Substitutions in a nanobody designed against a predicted Providencia transcriptional regulator

Target, a predicted transcriptional regulator from Providencia: MKNQMVILRVKDVISRLKIGKSTLYDWLNHKSPRFKGDFPRPVKISETMVGWLEDEINNWLETKKNKRG

Starting binder, a nanobody (VHH): QVQLVESGGGLVQAGGSLRLSCAASGRTSSILIMGWYRQAPGKQRELVAAILFNGRTWYGDFVKGRFTISRGNAKNTVYLQMNSLSVEDTAVYYCAAFLINGNRFVYTFEKNVDYWGQGTQVTVSS

Structure prediction before any mutation:
Amino acid sequence: MKNQMVILRVKDVISRLKIGKSTLYDWLNHKSPRFKGDFPRPVKISETMVGWLEDEINNWLETKKNKRG
Amino acid sequence: QVQLVESGGGLVQAGGSLRLSCAASGRTSSILIMGWYRQAPGKQRELVAAILFNGRTWYGDFVKGRFTISRGNAKNTVYLQMNSLSVEDTAVYYCAAFLINGNRFVYTFEKNVDYWGQGTQVTVSS
Repeated sequence: MKNQMVILRVKDVISRLKIGKSTLYDWLNHKSPRFKGDFPRPVKISETMVGWLEDEINNWLETKKNKRG
Repeated sequence: QVQLVESGGGLVQAGGSLRLSCAASGRTSSILIMGWYRQAPGKQRELVAAILFNGRTWYGDFVKGRFTISRGNAKNTVYLQMNSLSVEDTAVYYCAAFLINGNRFVYTFEKNVDYWGQGTQVTVSS
């Protein structure tokens, strides 16, 4: 069992994934041709902020590292 | 302010089941995580289960698939379904809430509880 939950903000996510902010938003947009339905959904941190669970981002990255060309 | 009220505790025979409920009231829009903890006499309070507002769950290792946390349609109610109970599950069970905090990005389940319920006794007889 993990003893903690870590929230990543947009800047942390784009840095880890080595993508632009616009690409991240396209991955979340179901109307985008670049939509990624398996990408982790953010959680609400405050009235105006969202964030991601670190372990969900890390797990998603692991599945993509297995597909590295 | 958030108030948490537990219900559903009681006496049950080993191998039996109980369902605990926790209703939150007050400023509930700020709740990020709700959970269940337990404390047996002479022991430290320990995490049983937690549920994030998006439905993600965590369980203590001792649960071993026997308990399930869920959230009610009211969003401010959580349940703990406890199956296959043993005498070692005898404890006071506490509902807990973790609030959204704009300055906190690391939450530890042992230290960051913002509100506790008063507790409900679960007693498992052999």

Both chains are numbered sequentially, so nanobody positions do not follow an antibody numbering scheme. All structures and outcomes are computed, and none has been tested by experiment.

The site combines the target's N-terminal segment, including a short strand from Q4 to V6, with the loop from V43 to S46, L53, and the helical residues D55 and E56. In the starting model, the binder's CDR3 runs alongside the N-terminal segment, with F105, Y107 and F109 forming backbone hydrogen bonds to target I7, M5 and N3, respectively. Binder I33 in CDR1, L52 and W58 in CDR2, and Y107 surround target M5. Binder R56, also in CDR2, forms salt bridges with target D55 and E56.

Each candidate is made from, and compared with, the parent sequence, meaning the best design up to that point. All substitutions are in the binder.

Candidate 1 combines N101T and Y107A in CDR3 and scores below the parent sequence. Binder N101 has no stable contact, whereas Y107 lies against target M5 and I7. The variant cannot be placed reliably on the target. Loss of the aromatic ring is the likelier cause, although the two substitutions are not separated here.

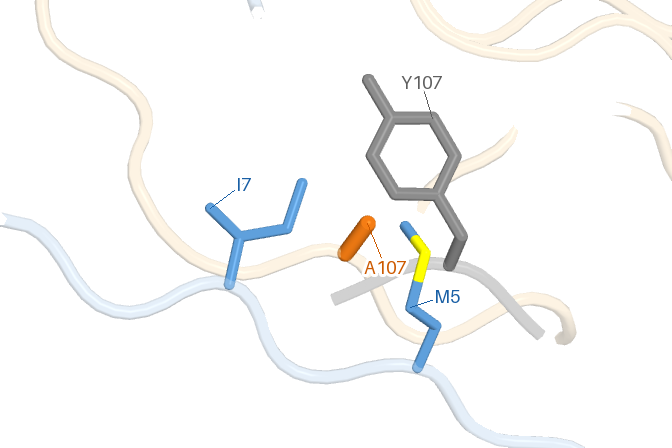
Y107A beside target M5 and I7, with the old side chain in gray, the new one in orange and target residues in blue. These views use one predicted model apiece and draw its polar contacts as dashes; the discussion ignores those that don't recur across predictions.

Candidate 2, with W58G in CDR2 and V106T in CDR3, also scores below the parent sequence. Binder W58 originally covers part of target M5, and V106 rests on target V6. Glycine removes the whole indole side chain, while threonine keeps the branched shape of valine and adds a hydroxyl. The prediction yields no dependable binding mode, and this pair alone does not show which change is responsible.

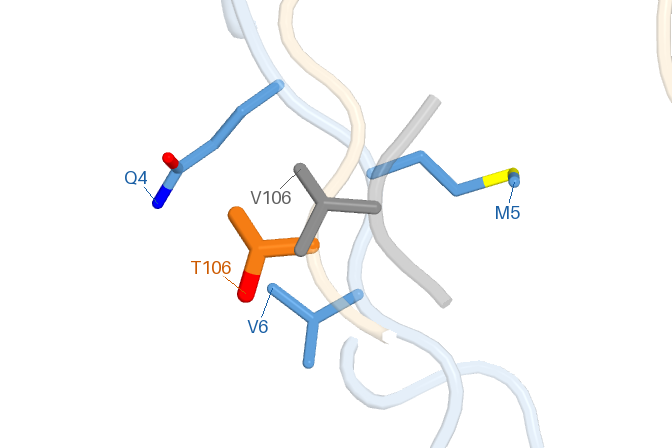
V106T with target Q4, M5 and V6.

In candidate 3, N54V and E110M together are predicted to be neutral. In CDR2, binder N54 contacts target V43, and the valine replacing it meets target K44 instead. In CDR3, E110 rests against target N3, while methionine finds no lasting partner. Added hydrophobicity at these positions brings no evident gain, and neither substitution is kept.

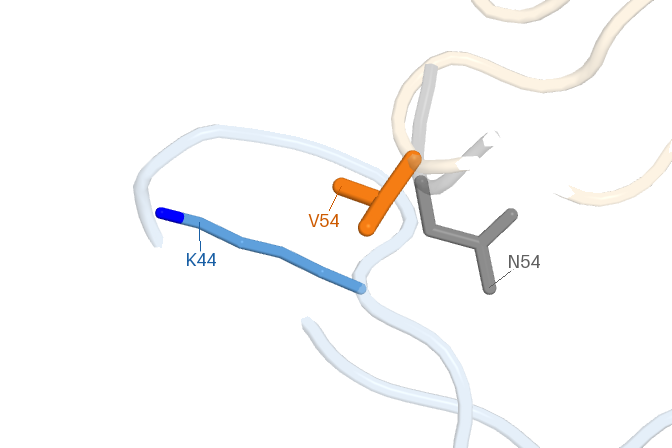
N54V near target K44, with the old binder superimposed on the new pose.

Candidate 4 carries V106T alone and scores level with the parent sequence. Threonine keeps the contact with target V6 and also reaches Q4. Elsewhere, binder L32 gains contact with target M5 and binder F53 with target S46 and E47, while binder Y107 loses target I7. Since threonine is tolerated on its own, the decline in candidate 2 probably comes from removing W58.

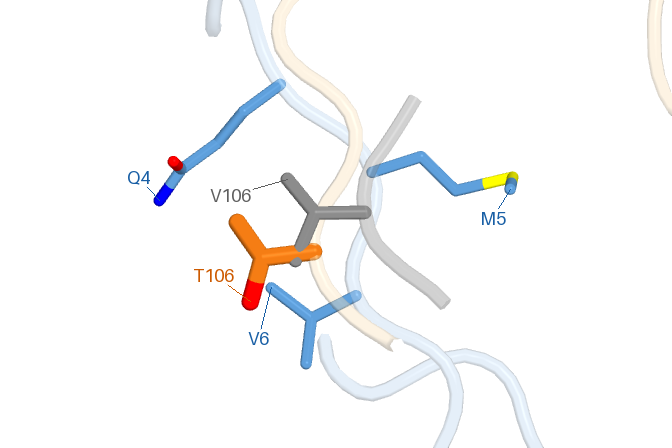
The single substitution V106T beside target Q4, M5 and V6.

The pairing of I33V and V106S in candidate 5 is likewise predicted to be neutral. Valine at binder position 33 still reaches target M5 despite being one carbon smaller. Serine at 106 only grazes target Q4, M5 and V6, and binder F105 loses its packing against target I7. Both positions appear to tolerate modest trimming, and the starting design remains the parent sequence.

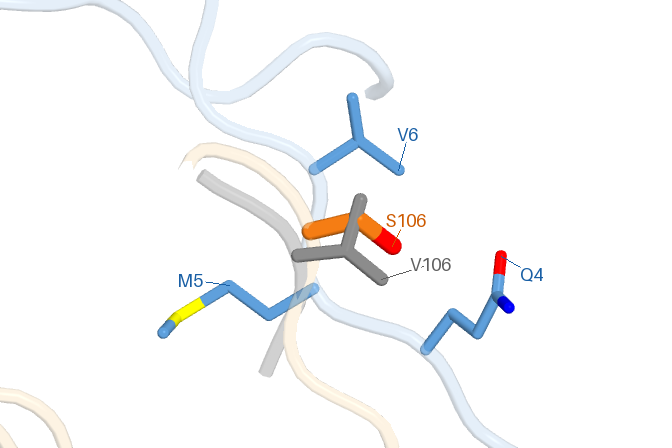
V106S with target Q4, M5 and V6.

Candidate 6 introduces Y107H, which is predicted to be deleterious. The tyrosine pairs its backbone with target M5 and lays its ring against M5 and I7, but with histidine the model settles on no reliable complex. Histidine could make the same backbone bond, so its smaller, more polar ring is probably a poor match for these hydrophobic side chains.

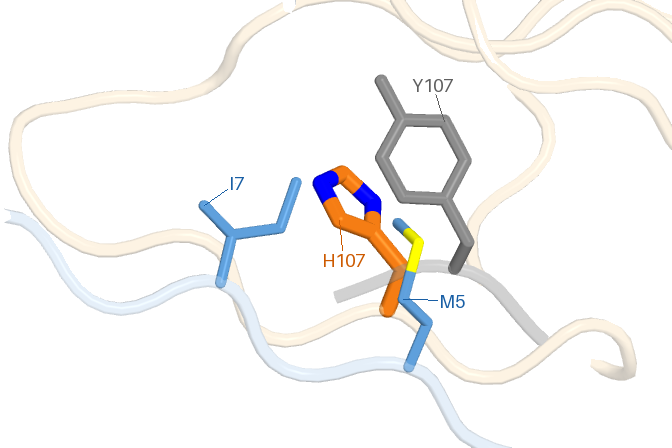
Y107H beside target M5 and I7.

With I33G, candidate 7 scores below the parent sequence. The CDR1 isoleucine touches target M5, and without it the binder's placement becomes uncertain. Given that valine is tolerated in candidate 5, this position seems to need some aliphatic bulk against the methionine. Glycine may also loosen the local backbone.

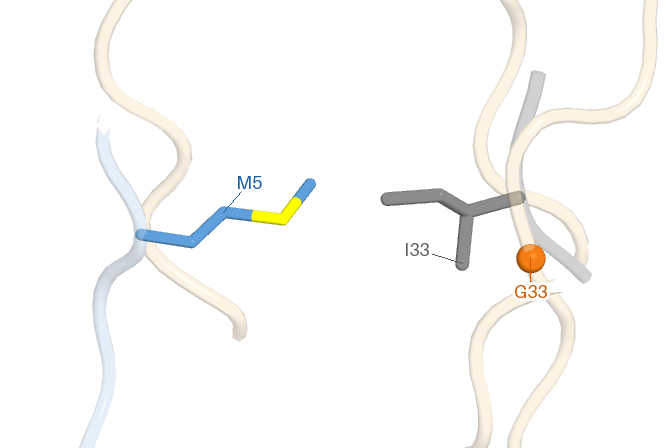
I33G next to target M5.

Candidate 8 carries T108H in CDR3 and scores above the parent sequence. Threonine makes only glancing contact with target N3 and Q4, whereas histidine forms a hydrogen bond to Q4. A polar side chain with longer reach may suit these amide-bearing neighbors better. The gain comes even though binder N54 draws away from target V43 and binder E110 from target N3. T108H is carried forward.

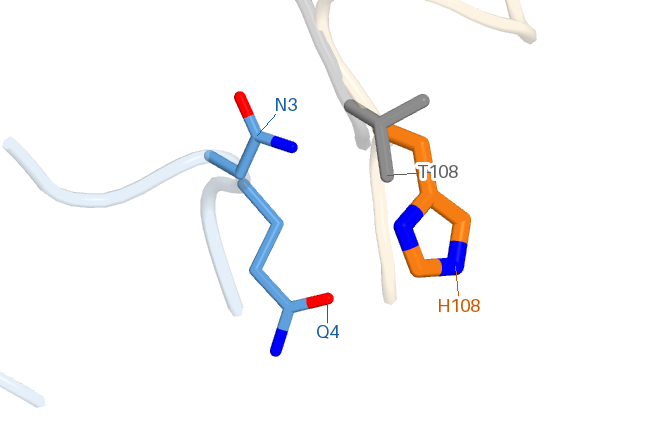
T108H with target N3 and Q4.

H108N, in candidate 9, is predicted to be neutral relative to this new parent sequence. Asparagine only brushes target N3 and Q4 and lacks the hydrogen bond, so that bond alone does not explain the advantage of histidine. Both residues are polar and lack the beta branch of threonine, which may be the relevant feature. H108 is retained.

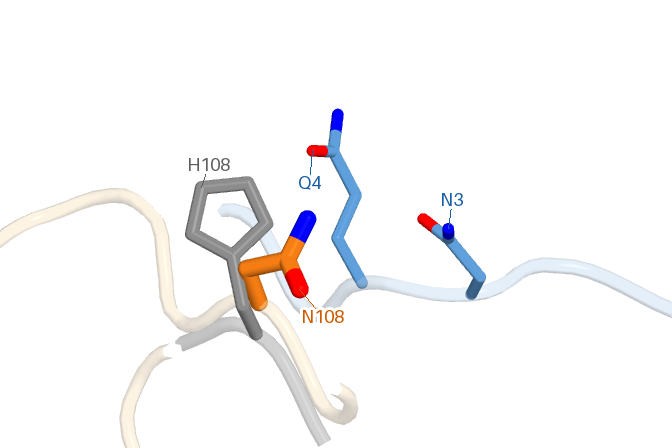
H108N beside target N3 and Q4.

Candidate 10, E110Q, scores about the same as the parent sequence. Binder E110 now has only marginal contact with target N3, and glutamine has no persistent contact at all. Binder N54 returns to target V43. The negative charge at position 110 appears to matter little, and the substitution is not kept.

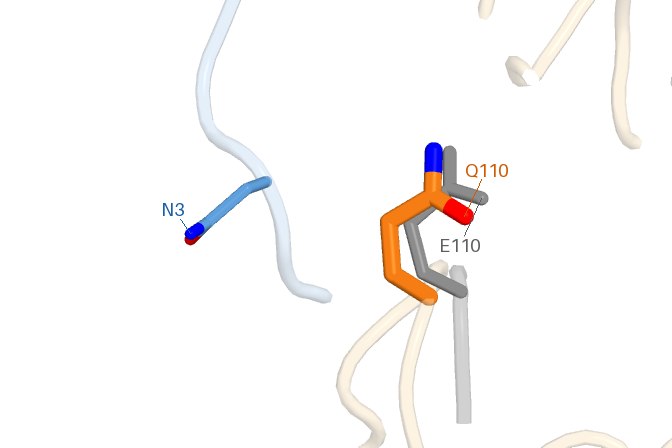
E110Q near target N3.

Candidate 11 combines F53Y in CDR2 with G102P in CDR3, and the pair is predicted to be beneficial. Tyrosine lies against target K44 as phenylalanine does, and neither glycine nor proline at 102 holds a steady contact in this comparison, so the contacts do not explain the gain. Proline may stiffen the loop, and tyrosine adds a group capable of hydrogen bonding, but neither can be credited separately. Both enter the parent sequence.

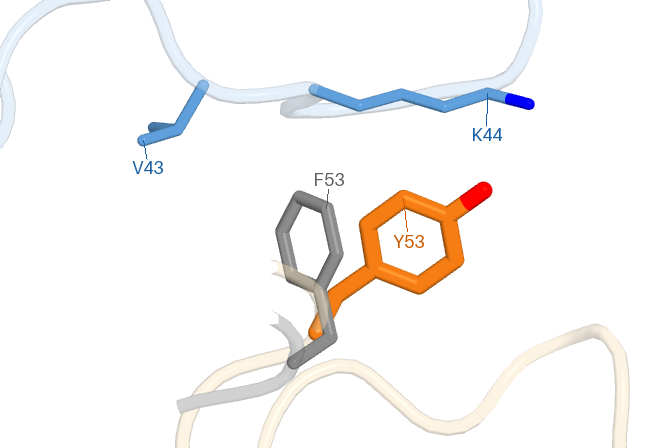
F53Y with target V43 and K44.

With R56W and W58I in CDR2, candidate 12 scores far below the parent sequence. Tryptophan at 56 contacts target L53 and E56 but cannot replace the arginine's salt bridges to target D55 and E56. Isoleucine at 58 keeps target M5 and no longer reaches target L53. CDR3 is affected too, with F105 losing its packing against target I7 and R9, and Y107 against target M5. New contacts from binder Y53 and N54 to the target's V43 to S46 loop do not compensate. Lost charge pairing and reduced bulk at 58 may both contribute.

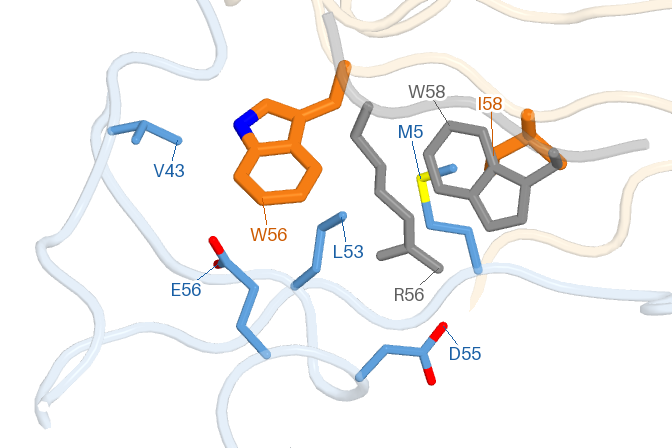
R56W and W58I among target M5, V43, L53, D55 and E56.

In candidate 13, S29F and V106T are predicted to be neutral. Position 29 in CDR1 makes no stable contact as either serine or phenylalanine, and threonine at 106 meets target Q4 and V6 just as valine does. An added ring that does not engage the target appears to offer nothing, and the parent sequence stands.

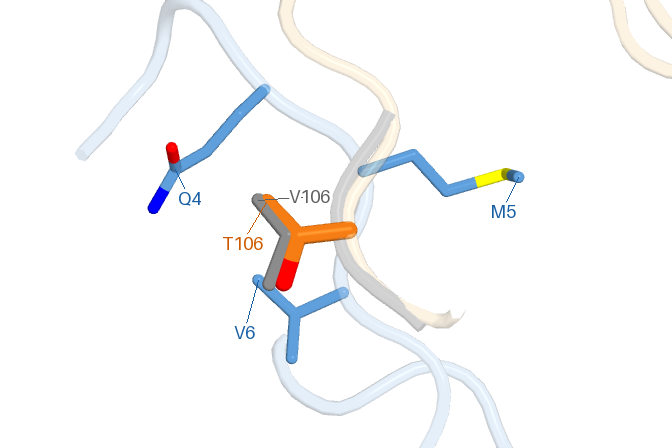
V106T alongside target Q4, M5 and V6.

Candidate 14 pairs N54A with F105W and scores far below the parent sequence. Position 54 stays at the fringe of target V43. Tryptophan at 105 retains the backbone bond to target I7 and the packing against I7 and R9, and binder L47 gains a contact with target M1. These contacts do not account for so large a decline. The bulkier indole may fit poorly, but its effect cannot be separated from that of N54A.

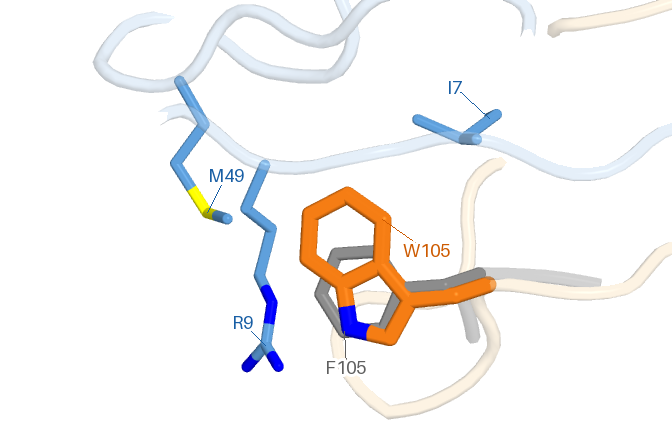
F105W with target I7, R9 and M49.

Candidate 15 introduces L32Y in CDR1, which is predicted to be strongly beneficial. Leucine scarcely reaches target M5 and K44. Tyrosine sits against target M5, I7 and K44 and forms a hydrogen bond to the K44 backbone. It thereby links the target's N-terminal segment to the neighboring loop, and this combination of a hydrophobic ring and a polar tip probably underlies the gain. Binder Y53 also picks up target V43, and binder I100 meets target I45. L32Y joins the parent sequence.

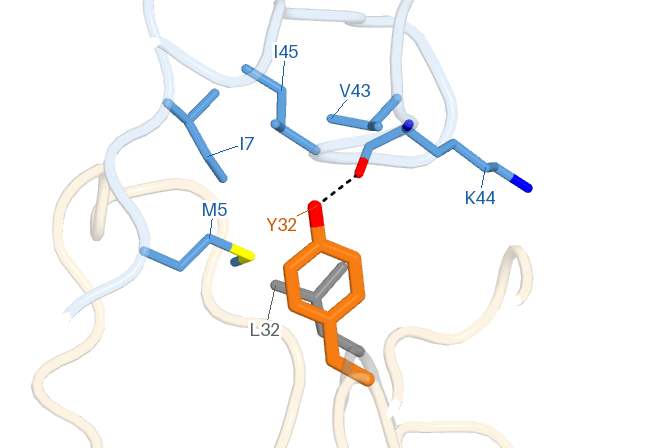
L32Y among target M5, I7, V43, K44 and I45.

R104W in CDR3, the only change in candidate 16, is predicted to be strongly deleterious. Arginine only skims target I7, tryptophan makes no consistent contact, and binder I100 loses target I45. The direct contacts explain little of the effect. Arginine may support the shape of the loop or contribute through its charge, but this remains conjecture.

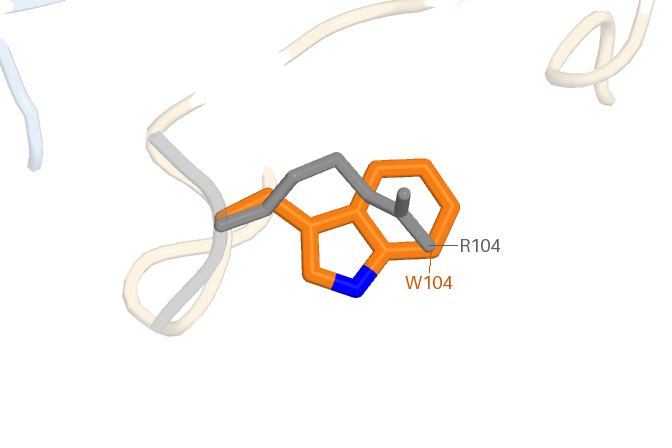
R104W, with no target residue close enough to be drawn.

Candidate 17, Y107G, scores far below the parent sequence. Glycine removes the ring that covers target M5 and I7, and no trustworthy arrangement of the complex emerges. It may also make the paired stretch of CDR3 backbone too flexible. Together with the histidine and alanine variants, this suggests that position 107 needs a large, mostly hydrophobic ring.

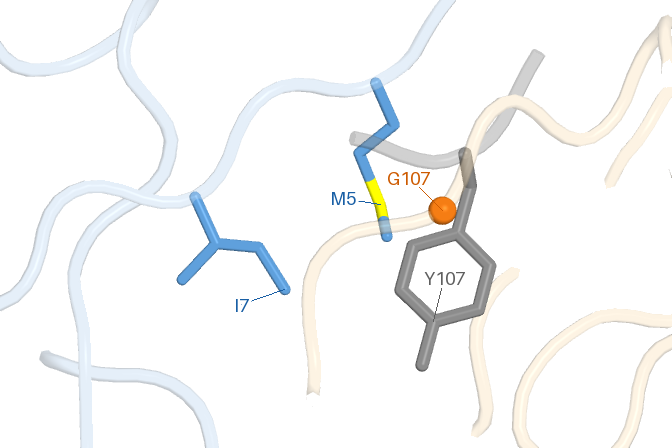
Y107G beside target M5 and I7, with the variant superimposed on the earlier design's pose.

Y32I puts candidate 18 below the parent sequence. Isoleucine retains only a faint contact with target M5, giving up target I7, K44 and the hydrogen bond to the K44 backbone. Binder I100 again loses target I45. Like leucine, isoleucine seems too short to span this part of the site, and it has no hydroxyl to offer. Y32 stays.

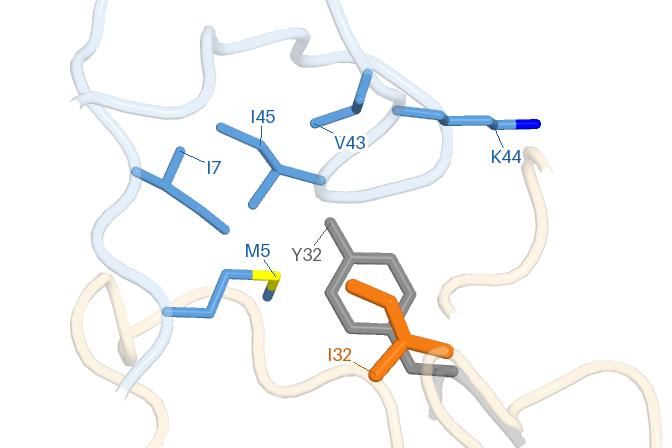
Y32I with target M5, I7, V43, K44 and I45.

In candidate 19, F105L is predicted to be neutral. Leucine preserves the backbone bond to target I7 and the packing against I7 and R9, losing only target I45. A medium-sized hydrophobic side chain therefore appears sufficient here, but it offers no advantage, and F105 is kept.

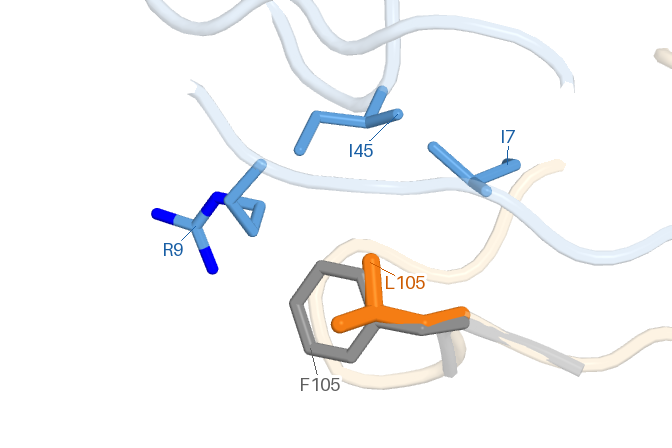
F105L beside target I7, R9 and I45.

The best design overall is candidate 15, which carries L32Y, F53Y, G102P and T108H. It scores far above the starting design, and its interface is predicted with confidence. In its model, binder Y32 and Y53 both form hydrogen bonds to the backbone of target K44, binder P102 touches target S46, and the binder's framework residue D61 touches target M1.

Final sequence: QVQLVESGGGLVQAGGSLRLSCAASGRTSSIYIMGWYRQAPGKQRELVAAILYNGRTWYGDFVKGRFTISRGNAKNTVYLQMNSLSVEDTAVYYCAAFLINPNRFVYHFEKNVDYWGQGTQVTVSS

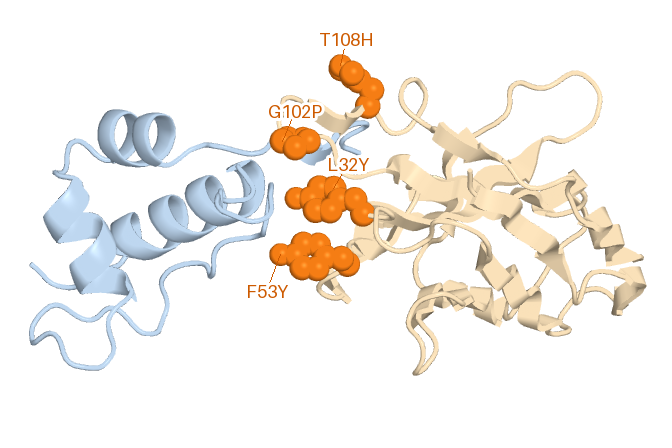
The final complex, with the target in pale blue, the binder in pale orange and side chains that differ from the start as orange spheres.

Against this target, the predictions favor a binder that pairs its CDR3 backbone with target N3, M5 and I7, through positions 109, 107 and 105, and encloses target M5 in hydrophobic side chains. That enclosure calls for tyrosine at binder position 107, an aliphatic residue such as isoleucine or valine at 33, and probably tryptophan at 58. Tyrosine at 32 gives the largest predicted gain, reaching from target M5 and I7 to the K44 backbone. Arginine at binder position 56 complements the target's acidic D55 and E56, although it is varied only together with position 58. The predictions also favor histidine or asparagine at binder position 108, phenylalanine or leucine at 105, and Y53 with P102 as a pair.

Binder positions 29, 106 and 110 accept the substitutions tried with little predicted effect. The changes to avoid are smaller residues at 107, glycine at 33, leucine or isoleucine at 32, and tryptophan in place of R104, even though that arginine makes little direct contact. Combinations that remove binder R56 or W58, or that join N54A with F105W, are also disfavored.